A glutamate juts from a helix on this bacterial pseudouridine synthase, a charged side chain beside a run of small and greasy ones. The binder facing it is a nanobody, numbered sequentially along its chain. Nothing here was measured: every structure and every effect on binding is a computed prediction.

The target: MPHIRFRAVRPQDVAVLSEILTPKLAELTEAPVDYFTYEYIQTEFYKNGQIASGDPFIEVHWFDRGQECQDKVAKEITSRVKELIGDKDIVVYFFDLKKSAYYENGNHFG

The starting nanobody: EVQLVESGGGVVQPGGSLRLSCAASGSTDNVVARAWYRQAPGKQRELVALITVNGYIYSADSVKGRFTISRVNAKDTVYLQMNSLRPEDTALYYCYMLQLRGGRFVAYWGQGTLVTVSS

A model of the two together, with the target as the first chain:
């Protein structure tokens, strides 16, 4: 159930991250490894009317597990991404999903 | 089409060393990453170490400082040097290759080589 989306990260790097992130993230969140999904999102950045470079922007869509867990997850993602792709400004942003608005096969979690 | 063959497993005393080899054959272009996984009886398969085409190396916390993954591209072979072996390292060790083929990621697995660490 944590849905992790990567912008401005190459698809081959997302593939590697899906392998190396899951063990630690599953441990930190106390969730089964099968809950984690990793998406590559192709993104074009614009500045002054032209295509521009962008820094990695990583979204974590999940059910809130408290600030301490969130900090640990953010640090783990940031650390592995920097190790893999180099020293860039990495943004990790968390979306706290409302359980009653999250439906799987027609049934919500609320 | 890729085949992976592991070798080098065996029985070793605690504190000993082993070197695992994984030879790849077939269409071995466009490699994204090579890795070693292991599975102990009754446990889930776990990533041990990974090396990317650009030389980035990941090692699991449980083996950091003791195991080293390396690659010899001319032989399409990856190695796992295992030092300071412990009984908890006993497992079936699998090599793994992630390849980009025609815009798709394809994973290949070896059959595994058994490592037993016993006193």
């Amino acid at each position: 159930m944590p849905h992790i989306r990567f912008r401005a990260v190459r698809p081959q790097d997302v593939a590697v991250l899906s392998e190396i992130l899951t063990p630690k993230l599953a441990e930190l969140t106390e969730a089964p490894v099968d809950y984690f999904t990793y998406e590559y999102i192709q993104t074009e950045f614009y500045k002054n009317g032209q295509i521009a470079s962008g820094d990695p922007f990583i979204e974590v869509h999940w059910f809130d597990r408290g600030q301490e867990c969130q900090d640990k997850v953010a640090k783990e993602i940031t650390s592995r991404v920097k190790e893999l792709i180099g020293d860039k400004d990495i943004v990790v942003y968390f979306f706290d999903l409302k359980k009653s608005a999250y439906y799987e096969n027609g049934n919500h979690f609320g | 089409e890729v085949q992976l063959v592991e070798s080098g497993g065996g029985v070793v005393q605690p504190g000993g060393s082993l070197r695992l080899s994984c030879a790849a054959s077939g269409s071995t272009d466009n490699v994204v990453a090579r890795a070693w996984y292991r599975q102990a009886p009754g446990k889930q398969r776990e990533l041990v170490a990974l090396i990317t085409v650009n030389g980035y190396i990941y090692s699991a916390d449980s083996v950091k400082g003791r195991f080293t993954i390396s690659r010899v591209n001319a032989k399409d072979t990856v190695y796992l040097q295992m030092n300071s072996l412990r009984p908890e390292d006993t497992a079936l060790y699998y090599c793994y290759m992630l390849q980009l083929r025609g815009g798709r990621f394809v994973a290949y697995w070896g059959q595994g080589t058994l490592v037993t660490v016993s006193s």

Each variant is built on the baseline, the best design so far, and compared with it. Swaps are always in the nanobody.

Could L100W, at a CDR3 leucine with no steady target contact, weaken the interaction? Unlikely; predicted binding stays similar. The tryptophan finds no lasting partner either, so the baseline stands.

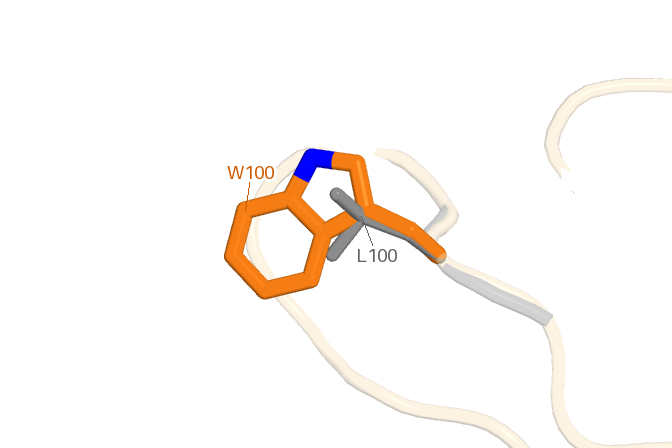
L100W, with no target residue near enough to draw; close-ups show old side chains in gray, new ones in orange and target residues in blue. These views use one predicted model apiece and draw its polar contacts as dashes; a bond that most other predictions lack is treated as absent in the text.

Does Y58E gain or lose affinity, given that this CDR2 tyrosine rests against the target's I20 and R80? It loses a great deal in the prediction, and the nanobody has no reliable placement. Glutamate might seem a partner for arginine, but it probably makes a poor cover for the greasy I20.

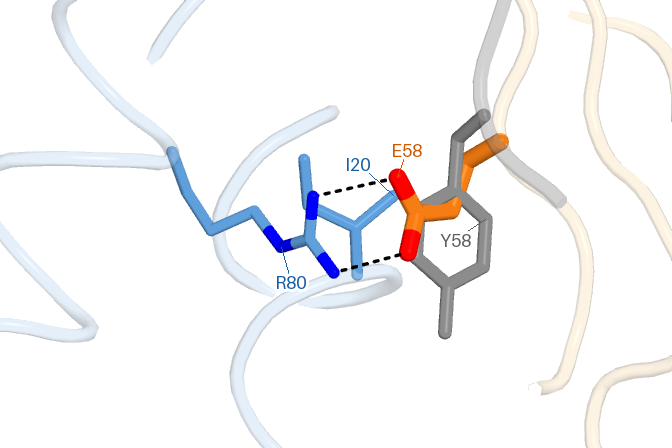
Y58E beside target I20 and R80.

Y56, also in CDR2, lies against the target's I20, E83 and L84 and hydrogen-bonds to E83. Does Y56S outperform the baseline? No, it is predicted to underperform. Serine hydrogen-bonds to the E83 backbone, which apparently cannot make up for the ring's lost packing.

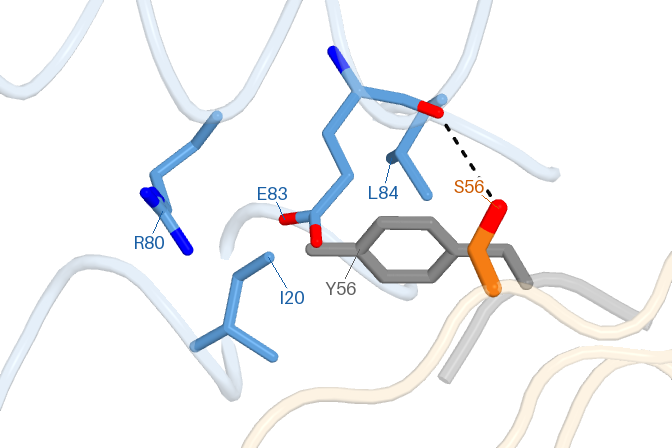
Y56S with target I20, R80, E83 and L84.

What follows from Y56G, which removes that same side chain altogether? Probably much weaker engagement. Glycine only grazes the target's E83, leaving I20 and L84 without their partner, and it may also loosen the loop.

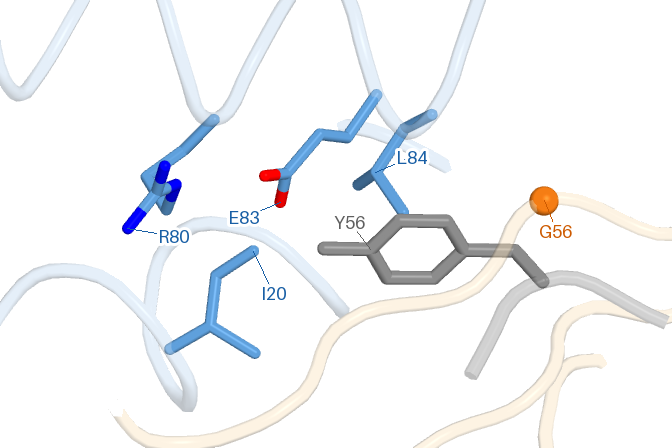
Y56G with target I20, R80, E83 and L84.

Could F105H weaken the interaction, where CDR3's phenylalanine covers the target's P11, Q12 and A15? Yes, it likely does. Histidine keeps only the A15 contact, suggesting that a polar ring suits this largely nonpolar patch poorly.

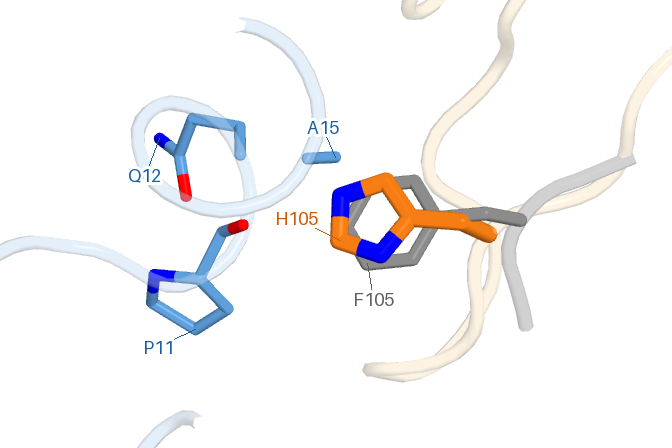
F105H near target P11, Q12 and A15.

L50 in CDR2 leans on the target's V16. Does L50T gain or lose affinity? Predicted affinity falls steeply, and no convincing complex emerges. Threonine is shorter and more polar, so it probably cannot reproduce leucine's fit against the valine.

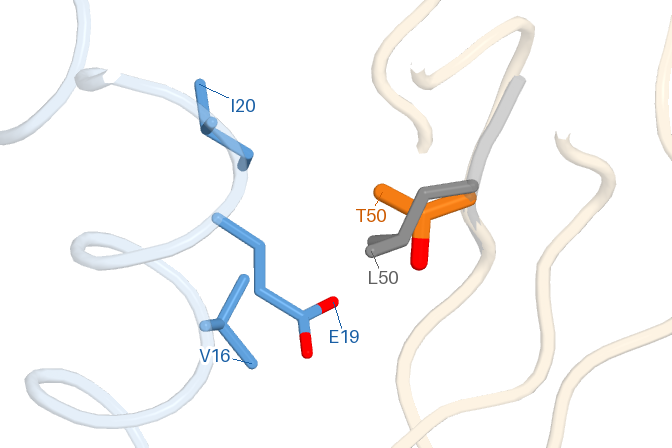
L50T facing target V16, E19 and I20.

Would Y56R, replacing the ring that spans the target's I20, E83 and L84, beat the baseline? No, it is predicted to fall far short, with no dependable binding position. Arginine could in principle pair with E83, but a flexible, charged chain seems a poor substitute for a flat ring.

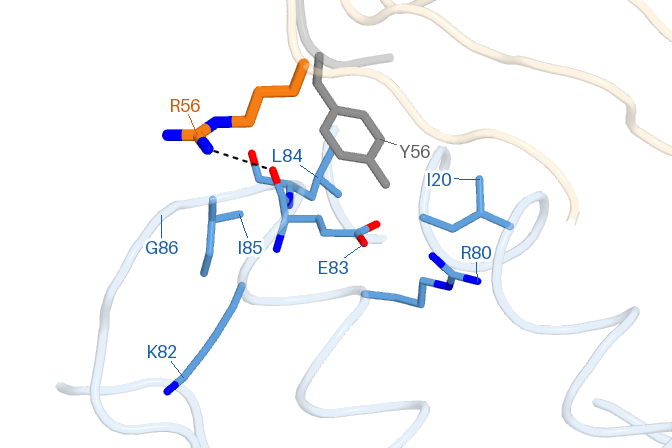
Y56R among target I20, R80 and residues K82 to G86.

What does Y58W do to engagement, enlarging the ring that meets the target's I20 and R80? It probably strengthens it, and this variant becomes the baseline. Tryptophan keeps I20 and lets go of R80, while the nanobody's K64 no longer sits near that like-charged arginine. A broader nonpolar face and less repulsion may both help.

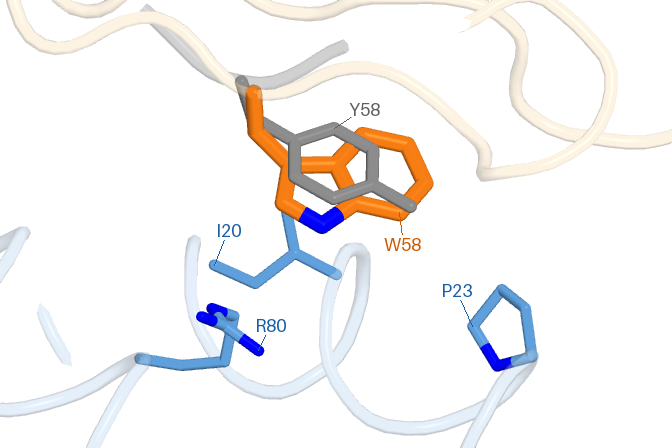
Y58W with target I20, P23 and R80.

Could V32I/L50M/Y56F/L98R weaken the interaction? On the target, V32 touches Q12, L50 touches V16, Y56 holds its patch around E83, and L98 just brushes A15. Yes, it likely weakens it severely, leaving the complex unresolved. Y56F removes a hydrogen-bonding hydroxyl and L98R puts charge near a nonpolar spot, but no single swap can be blamed.

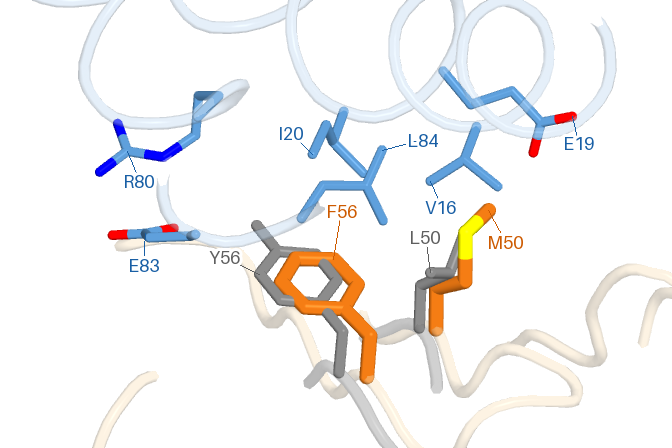
Y56F and L50M from this variant, with target V16, E19, I20, R80, E83 and L84.

Does F105V gain or lose affinity by shrinking the side chain over the target's P11, Q12 and A15? It gains in the prediction and is carried forward. Valine keeps Q12 and A15, and the nanobody's L98 now settles against A15 too. Taken with the histidine result, this suggests that the position needs nonpolar character more than a ring.

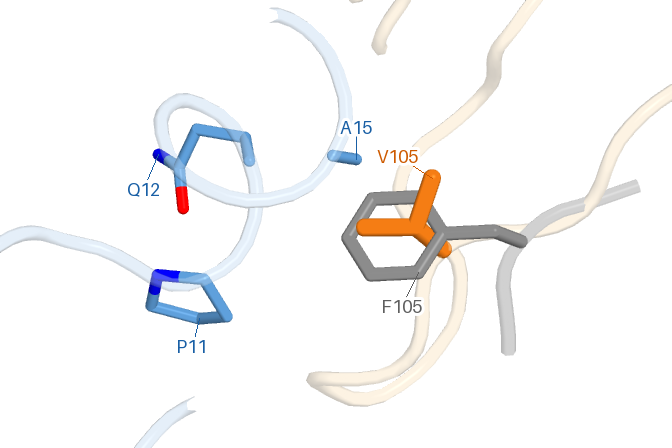
F105V near target P11, Q12 and A15.

A33 in CDR1 only skims the target's V16. Does A33S outperform the baseline? No, predicted performance is on par, and the swap is not kept. Serine skims V16 just as lightly, and the nanobody's T52 loses its V16 contact at no evident cost.

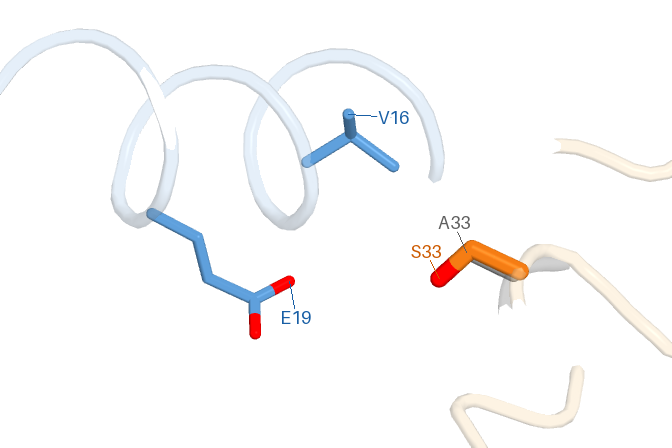
A33S near target V16 and E19.

What is the consequence of Y96F, when this CDR3 tyrosine both presses on and hydrogen-bonds to the target's protruding glutamate, E19? Probably no change in engagement, so the baseline stays. The ring still meets E19, and the nanobody's L98 gains contact with V16. The hydroxyl appears dispensable.

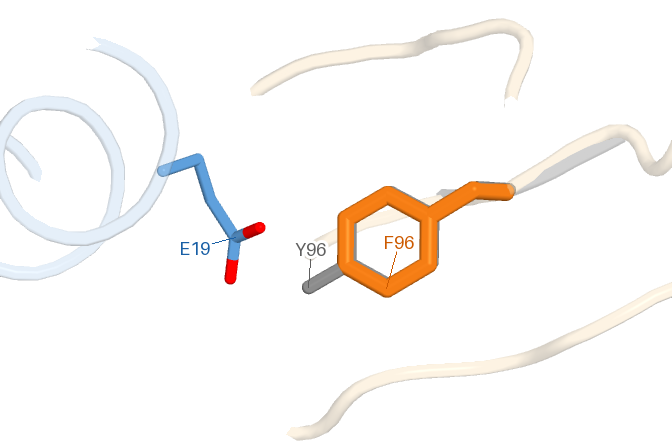
Y96F beside target E19.

Could A33S/R34M/L100W/A107H weaken the interaction? A33 and L100 lightly touch the target's V16 and Q12, respectively, while R34 and A107 have no steady contact. Unlikely; it should strengthen it, and all four swaps enter the baseline.

W100 now lies against the target's P11 and Q12, and S33 brushes V16 and E19, while M34 and H107 make no lasting contact. The nanobody's L50 gains contact with E19, and Y96 loses its hydrogen bond there. The tryptophan's packing is a tempting explanation, but L100W alone was neutral on an earlier baseline, as was A33S on the preceding one, so the credit belongs to the combination.

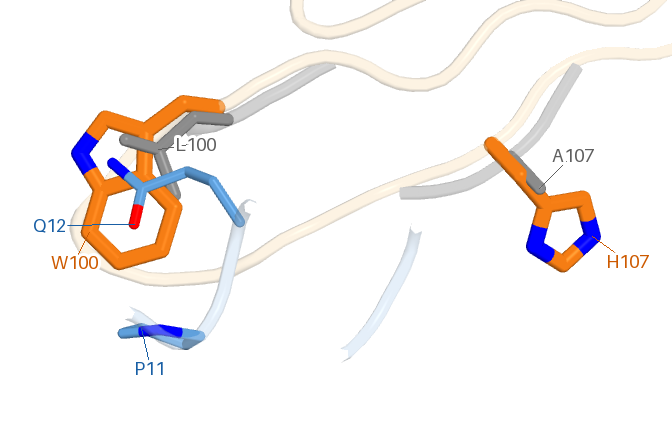
L100W and A107H from this variant, with target P11 and Q12.

Does L50G gain or lose affinity, now that the leucine touches both V16 and E19 on the target? It is predicted to lose heavily. Glycine holds neither, and its neighbors rearrange: the nanobody's W58 picks up V16 and E19 but leaves P23, while L47 loses E19 and I20. The leucine seems to support the packing around it.

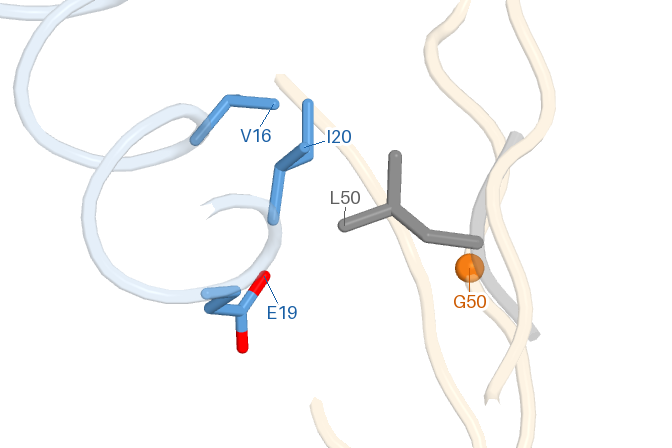
L50G facing target V16, E19 and I20.

Would S33L/T52S/Y96R/V105I beat the baseline? On the target, S33 skims V16 and E19, T52 meets V16, Y96 meets E19, and V105 covers Q12 and A15. No, predicted binding is far poorer, with no trustworthy placement. Larger side chains at 33 and 105 might crowd the helix, but the four effects cannot be separated.

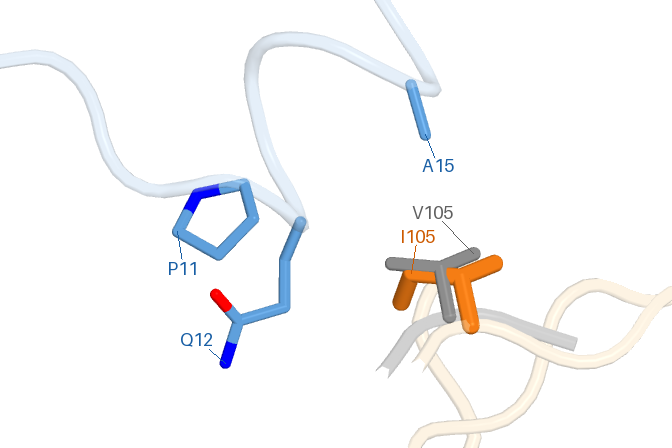
V105I with target P11, Q12 and A15, the variant laid onto the earlier design's pose.

What should we expect of S33N/L50I/Y56M/L98F? S33 and L50 border the target's V16 and E19, Y56 spans I20, E83 and L84, and L98 rests on A15 and V16. Probably much weaker engagement, as the model cannot settle on a complex. Positions 50 and 56 have each proved sensitive alone, making them suspects without establishing a cause.

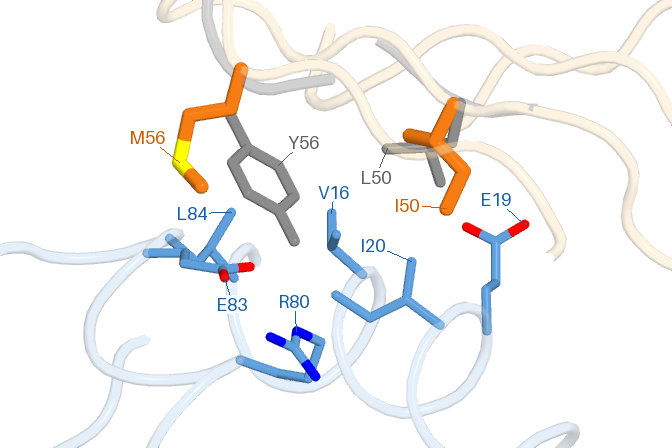
Y56M and L50I with target V16, E19, I20, R80, E83 and L84, the variant laid onto the earlier design's pose.

Could Y96T weaken the interaction by removing the ring that lies against the target's E19? Unlikely; predicted binding stays similar, and the baseline is unchanged. Threonine makes no steady contact, and the nanobody's T52 slips off V16, but its Y37 now presses against E19 and may compensate.

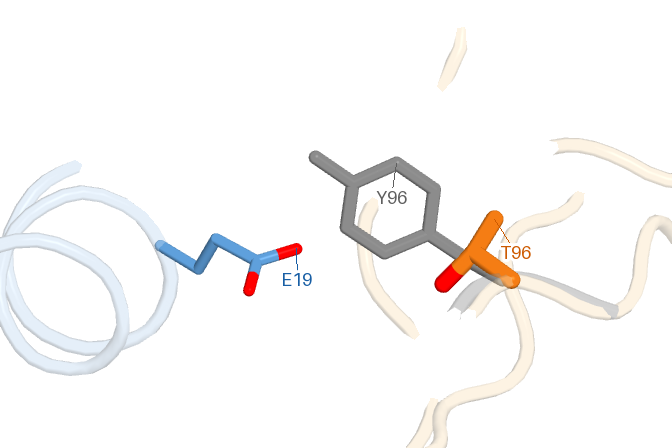
Y96T beside target E19.

Does L50F gain or lose affinity by setting a ring where leucine meets the target's V16 and E19? It loses sharply in the prediction, and the nanobody's placement becomes uncertain. Since threonine and glycine also fare badly, greasiness alone seems insufficient: size and shape probably matter too.

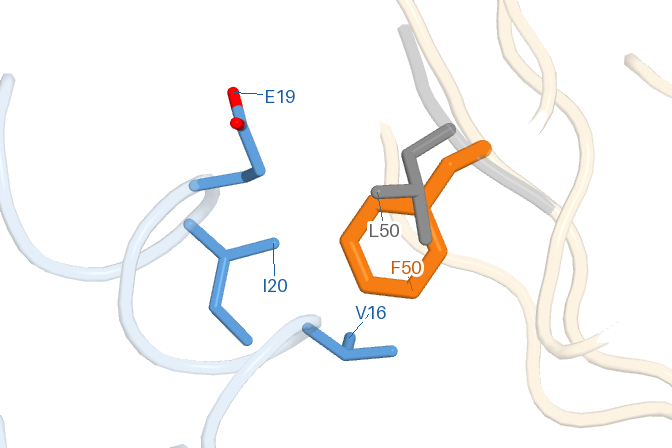
L50F facing target V16, E19 and I20.

The best design is therefore A33S/R34M/Y58W/L100W/F105V/A107H, predicted to bind far better than the start, with a confidently modelled interface.

Its sequence: EVQLVESGGGVVQPGGSLRLSCAASGSTDNVVSMAWYRQAPGKQRELVALITVNGYIWSADSVKGRFTISRVNAKDTVYLQMNSLRPEDTALYYCYMLQWRGGRVVHYWGQGTLVTVSS

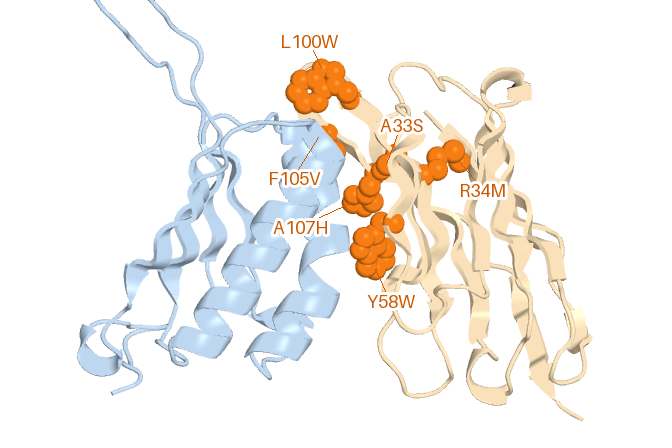
The whole final complex, with the target in pale blue, the nanobody in pale orange and side chains that differ from the start as orange spheres.

What, then, does this target want? The predictions favor well-fitted nonpolar cover for its V16 and I20, supplied mainly by CDR2. That means leucine at nanobody position 50, tyrosine at 56 to span the target's I20 and L84 and hydrogen-bond to E83, and tryptophan at 58 over I20 and P23. At the target's P11, Q12 and A15, they favor a compact nonpolar valine at 105, with L98 and W100 packing alongside.

The target's E19 keeps a hydrogen bond from the nanobody's Y37, and its K24 forms a salt bridge with the nanobody's D61, though neither nanobody residue is varied here. Position 96 tolerates both phenylalanine and threonine. The predictions argue against shrinking or enlarging L50, stripping the ring from 56, placing histidine at 105, or trading the rings at 56 and 58 for charges, even when an opposite charge waits nearby.